Biochemist: The target is an Lrp/AsnC family transcriptional regulator from a Chloroflexota bacterium, possibly just one domain: MCWLEGVGRGRKVHMRAYVLVGTQGDARQVVQKIRALKGVKEADAVWGPSDVIALVEVDSWQELSDLVAGHMRAIAGVTSTDTRIVL

The starting design is a 92-residue minibinder: SEAAREFRRYLRRRVPGLRRDPRVARMMREMIDSMESEEDIRRLYRAAVKALEGGMSFREARRELSPELQVYFDALRQLVEHLIRRARRRAQ

Predicted complex (target, then binder):
Amino acid sequence: MCWLEGVGRGRKVHMRAYVLVGTQGDARQVVQKIRALKGVKEADAVWGPSDVIALVEVDSWQELSDLVAGHMRAIAGVTSTDTRIVL
Amino acid sequence: SEAAREFRRYLRRRVPGLRRDPRVARMMREMIDSMESEEDIRRLYRAAVKALEGGMSFREARRELSPELQVYFDALRQLVEHLIRRARRRAQ
Repeated sequence: MCWLEGVGRGRKVHMRAYVLVGTQGDARQVVQKIRALKGVKEADAVWGPSDVIALVEVDSWQELSDLVAGHMRAIAGVTSTDTRIVL
Repeated sequence: SEAAREFRRYLRRRVPGLRRDPRVARMMREMIDSMESEEDIRRLYRAAVKALEGGMSFREARRELSPELQVYFDALRQLVEHLIRRARRRAQ
């Protein structure tokens, strides 16, 4: 196990991403719930093709996937996400 | 894993400009190597093949993936599109 630690799972890669969030219903309630999630630095309701834009900061690909697919998508009113990695 | 190695080899062969951008190449490699499920890697790989070689857009291929895999696919799409745009700018 020790020669597998940090390789292929849980390896730290500091990452920033913008997540474009589609919503149904009141985007303000969704924004508040997104802002409360660990790893979300900012989130705002915006005018445009996406209803909410969130800036997230995480330390692994698994953490990113868990946050977006596991937590954001579970919020009532969230209909879609599109993850844009900061290069 | 075997799926990860096959997928990385495919991307190096198929995606223009990948070898010329070591930061993007590293990000793609790290993303694939972070995945623990052989089956998930193969699903992501199949979606990438459909988008890059078949008559299916990234959006269409994305719909076939689980929400968790869609996060990885969005990142893959972004990195590929970045390399394509850079290649076009160099040709102008």

How does it sit?

Structural biologist: All structures and binding changes here come from computation, not experiment. The binder's fifth helix lies across a target helix and strand. Its V71 nestles among target L64, S65, V68 and T83, while its R62, E68, D74 and Q78 make hydrogen bonds involving backbone atoms. The binder's second helix meets target W61 and L87.

Biochemist: How would E to S at position 30, in that second helix, fare against the starting design?

Structural biologist: Likely better. The glutamate only grazes target R11, V13 and W61, whereas serine hydrogen-bonds to W61. Its short hydroxyl side chain seems well placed for the tryptophan. This variant becomes the template, the design that further swaps build on.

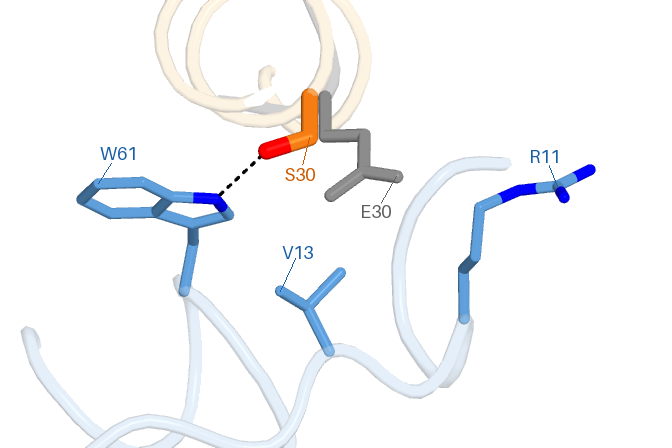
E to S at binder position 30 beside target R11, V13 and W61, with the old side chain gray, the new one orange and target residues blue. Each close-up shows one of several predicted models, with close polar atoms joined by dashes; the text counts only contacts that most of the models share.

Biochemist: Would it bind better or worse with R to Y at position 23, R to E at 62, E to I at 68 and D to Y at 74?

Structural biologist: Far worse, by prediction. No reliable placement emerges, so the new contacts are unknown. In the template, binder R62 and D74 bond to the backbone of target T81 and T83. Losing those bonds could hurt, but no single swap can be blamed.

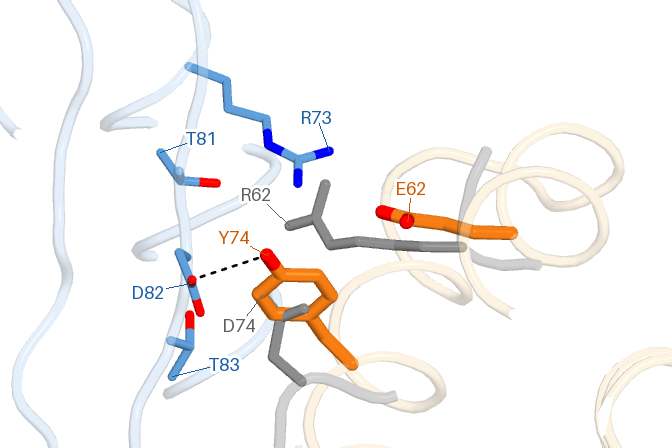
D to Y at binder position 74 and R to E at 62, with target R73, T81, D82 and T83.

Biochemist: Tell me whether H to Y at position 82, in the fifth helix, gains or loses affinity.

Structural biologist: Neither; predicted affinity is about the same. Both rings rest against target L87, so tyrosine apparently adds little. The template keeps histidine.

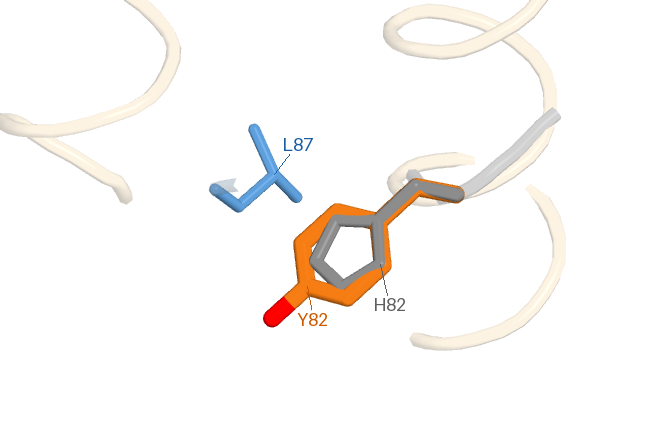
H to Y at binder position 82, with target L87.

Biochemist: How would R to I at position 62, E to Q at 68, D to T at 74 and A to K at 75 compare with the template?

Structural biologist: Likely much worse, with no trustworthy pose. Binder A75 sits against target W61 and I85, a greasy spot that probably suits lysine poorly. But the side chains bonding to the backbone of target T81 and T83 change too, so the cause is uncertain.

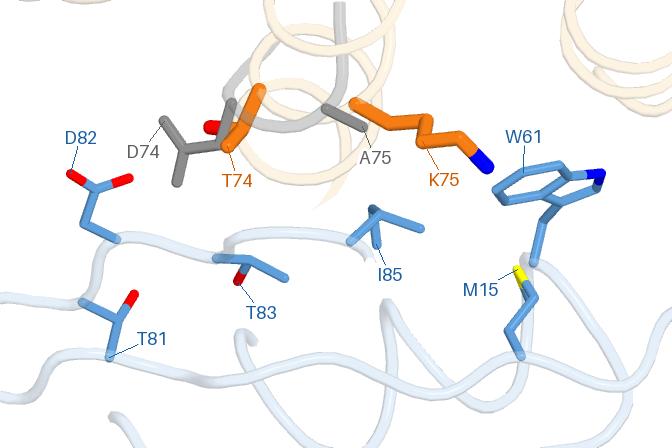
A to K at binder position 75 and D to T at 74, with target M15, W61, T81, D82, T83 and I85.

Biochemist: Would the binder hold on more or less tightly after S to N at position 34, E to L at 36, R to M at 62 and L to K at 79?

Structural biologist: Much less tightly, the prediction suggests, and the docking is too uncertain to read. In the template, binder S34 touches target W61, while binder E36 and L79 are peripheral. Methionine cannot reproduce arginine's bond to target T81, which may contribute.

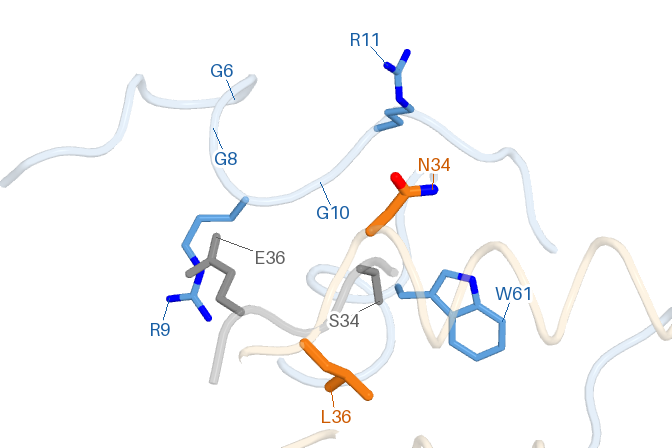
S to N at binder position 34 and E to L at 36, with target G6, G8, R9, G10, R11 and W61.

Biochemist: Does E to D at position 36 gain or lose affinity?

Structural biologist: Computed affinity hardly moves. This loop residue goes from brushing target R9 to forming a salt bridge with it. Perhaps water competes for so peripheral a pair; binder R62 also comes near the like-charged target R73. The template stays.

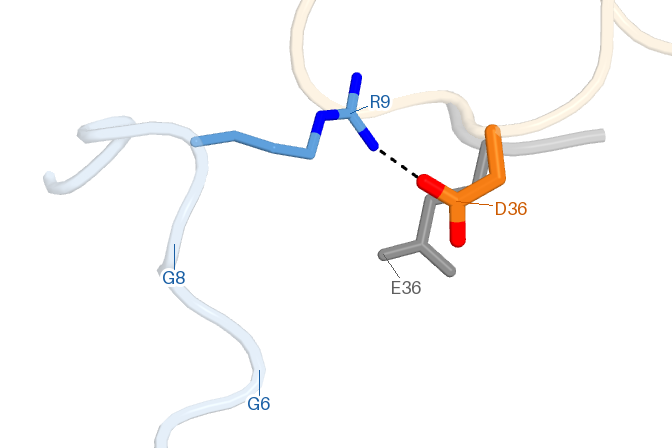
E to D at binder position 36, with target G6, G8 and R9.

Biochemist: How would E to S at position 36 fare?

Structural biologist: Likely on par with the template, which is unchanged. Serine skims target R9 as glutamate does, and binder P67 settles against target R73. Charge at position 36 appears dispensable.

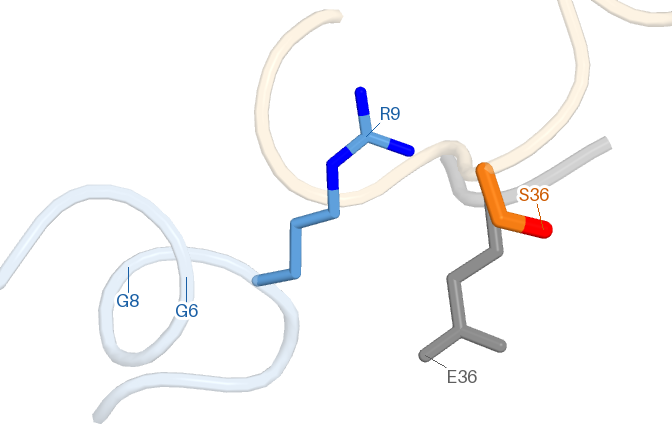
E to S at binder position 36, with target G6, G8 and R9.

Biochemist: Better or worse with R to F at position 23, M to Y at 31, P to F at 67 and Q to Y at 78?

Structural biologist: Predicted to be far worse, without a dependable binding geometry. In the template, binder Q78 lies along target R84 and I85, bonding to the latter's backbone, and binder M31 meets target W61. Rigid rings might crowd either spot, but the swaps cannot be separated here.

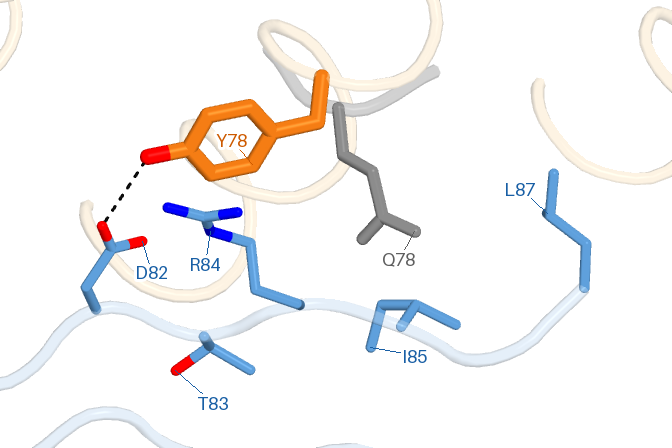
Q to Y at binder position 78, with target D82, T83, R84, I85 and L87.

Biochemist: Does M to F at position 31, alone, gain or lose affinity?

Structural biologist: It is expected to lose a great deal. Phenylalanine still meets target W61, but binder V71 loses contact with target T83. I infer that flexible methionine fits where a ring disturbs the seating, which could also apply to tyrosine here.

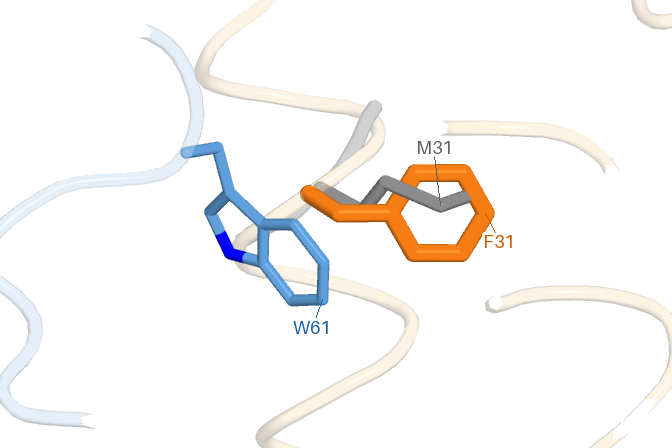
M to F at binder position 31, with target W61.

Biochemist: How would S to D at position 30, R to L at 62, E to Q at 68 and L to Q at 79 fare?

Structural biologist: Likely far below the template. The binder's hydrogen bonds from position 30 to target W61 and from 62 to target T81 disappear, and position 79 loses its faint contact. Binder V71 and D74 no longer press against target T83, though binder M27 reaches target L87. Binder Q68 keeps the bond to target S65, understandably, since it uses the binder's backbone.

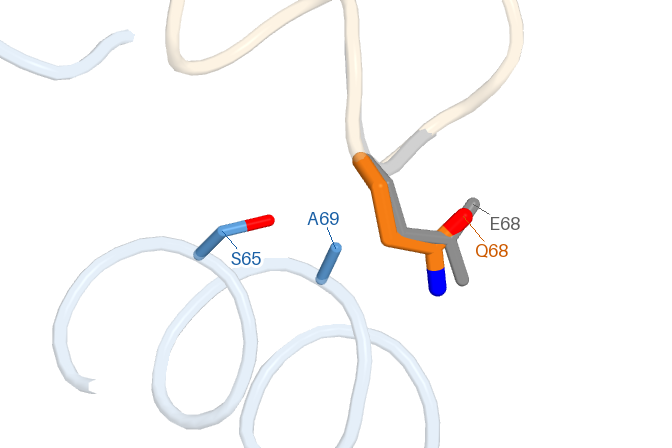
E to Q at binder position 68, with target S65 and A69.

Biochemist: With S to G at position 1, E to Y at 36, V to L at 71 and L to S at 79, would the variant bind more strongly or more weakly?

Structural biologist: Far more weakly, as modelled. Binder L71 reaches target W61 but gives up valine's contacts with target S65 and T83. Binder R62, E68 and D74 lose their hydrogen bonds, despite new contacts from binder Y36 to target R9 and binder Q78 to target T83. Binder positions 1 and 79 make no lasting contact. The longer leucine may shift the helix, though that swap isn't isolated.

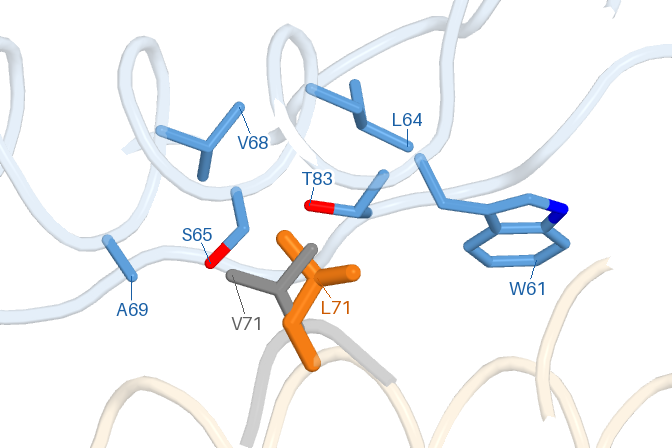
V to L at binder position 71, with target W61, L64, S65, V68, A69 and T83.

Biochemist: Tell me whether D to A at position 74 gains or loses affinity.

Structural biologist: It loses predicted affinity. Alanine removes a like-charge pairing with target D82, but cannot bond to the backbone of target T83 and scarcely reaches that residue. Binder E68's bond to target S65 and binder V71's contact with T83 also go. The aspartate's hydrogen bond seems worth the repulsion.

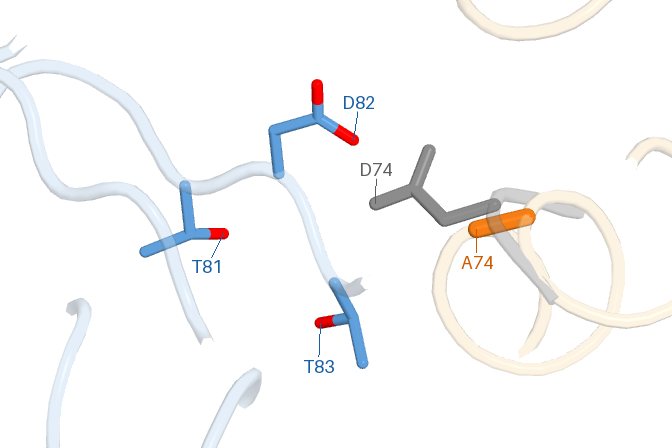
D to A at binder position 74, with target T81, D82 and T83.

Biochemist: And how would D to T at position 74 compare with the template?

Structural biologist: Likely far worse. Threonine leans on target T83 without making the backbone bond, and the same neighboring contacts vanish. Touching is apparently not enough. The contacts don't explain why it fares worse than alanine.

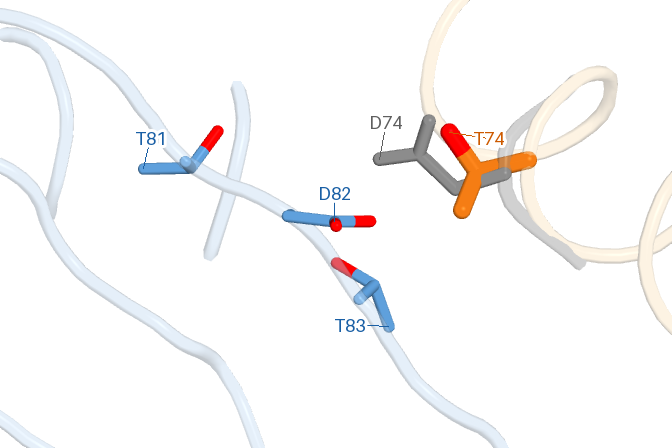
D to T at binder position 74, with target T81, D82 and T83.

Biochemist: Better or worse after P to F at position 67, on its own?

Structural biologist: Better, by prediction. Proline, early in the fifth helix, only brushes target A69 and R73. Phenylalanine lies against R73, and an aromatic face is a natural partner for arginine. So the earlier loss with several aromatic swaps probably involves its companions. F67 joins S30 in the template.

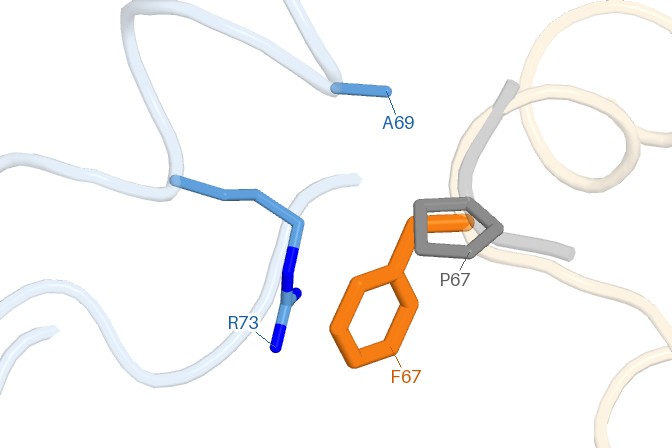
P to F at binder position 67, with target A69 and R73.

Biochemist: Is affinity gained or lost with R to K at position 23, R to E at 26, M to Q at 27 and D to N at 74?

Structural biologist: The computed loss is large. Binder K23 lacks arginine's bond to the backbone of target L87, position 26 loses a marginal contact, and binder Q27 only grazes target W61, where methionine sits snugly. Binder N74 misses the bond to target T83 despite resembling aspartate, and binder R62 releases target T81. A new bond from binder Y72 to target Q62 evidently doesn't compensate. Blame cannot be assigned to one swap.

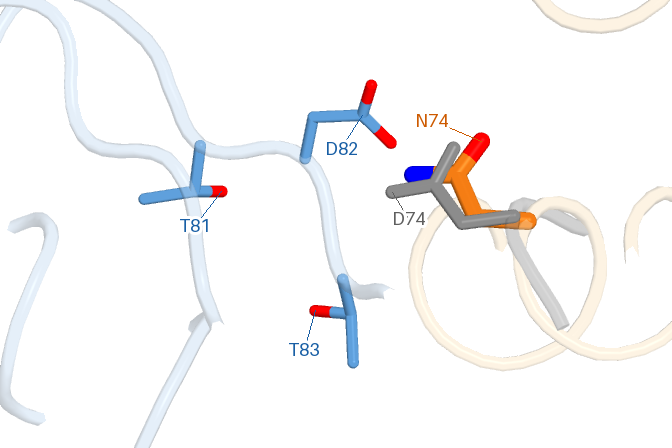
D to N at binder position 74, with target T81, D82 and T83.

Biochemist: How would R to Y at position 8, E to P at 36, R to K at 62 and A to V at 75 fare against the template?

Structural biologist: Likely better, and all four carry forward. Binder V75 keeps alanine's contacts with target W61 and I85, plausibly filling that hydrophobic space more fully. Binder K62 preserves the bond to target T81. Position 8 stays off the interface, and binder P36 just skims target Q62. Binder D74 gains contact with target D82, while binder S34 loses a bond to Q62 and binder Y72 leaves W61. No swap earns the credit alone.

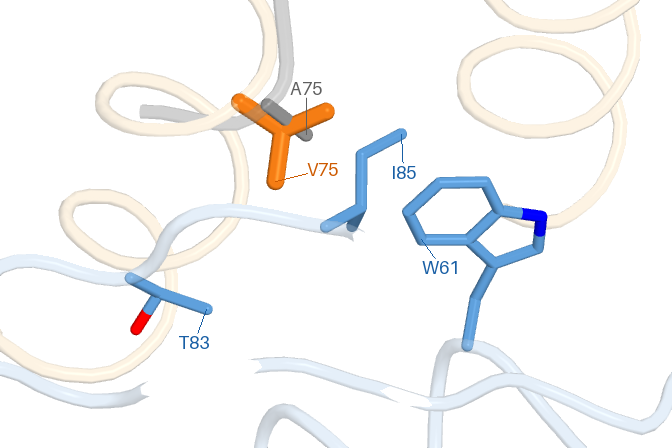
A to V at binder position 75, with target W61, T83 and I85.

Biochemist: Which design is best overall?

Structural biologist: That one, with Y8, S30, P36, K62, F67 and V75. Its modelled interface is confident, and it is predicted to bind far better than the start: SEAAREFYRYLRRRVPGLRRDPRVARMMRSMIDSMPSEEDIRRLYRAAVKALEGGMSFREAKRELSFELQVYFDVLRQLVEHLIRRARRRAQ

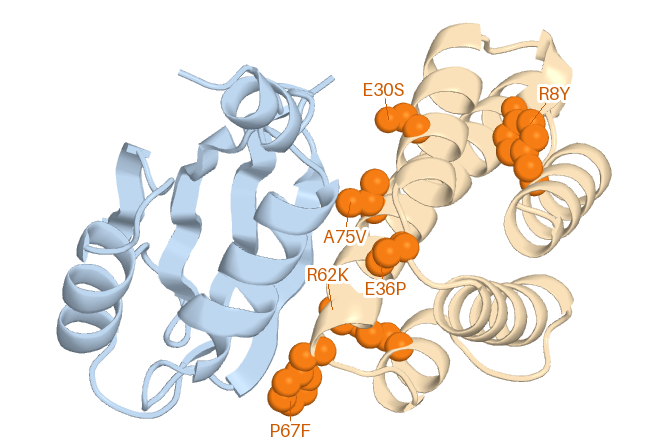
The whole final complex, with the target pale blue, the binder pale orange and side chains differing from the start as orange spheres.

Biochemist: So what does this target want from a binder?

Structural biologist: The predictions favor surrounding target W61 with flexible methionines at binder positions 27 and 31, a hydrogen-bonding serine at 30 and a compact hydrophobic residue at 75. They favor valine at binder 71, between the target's helix and strand, and an aromatic ring at 67 against target R73.

Along the strand, they favor side chains that bond to the backbone: binder lysine or arginine at 62 for target T81, aspartate at 74 for T83 and glutamine at 78 for I85. Single swaps at binder 36 and 82 make little difference. The clearest things to avoid are replacing binder D74 and putting phenylalanine at 31. Leucine at 71, lysine at 75 and losing the positive side chain at 62 also look unfavorable, though only in combination with other swaps.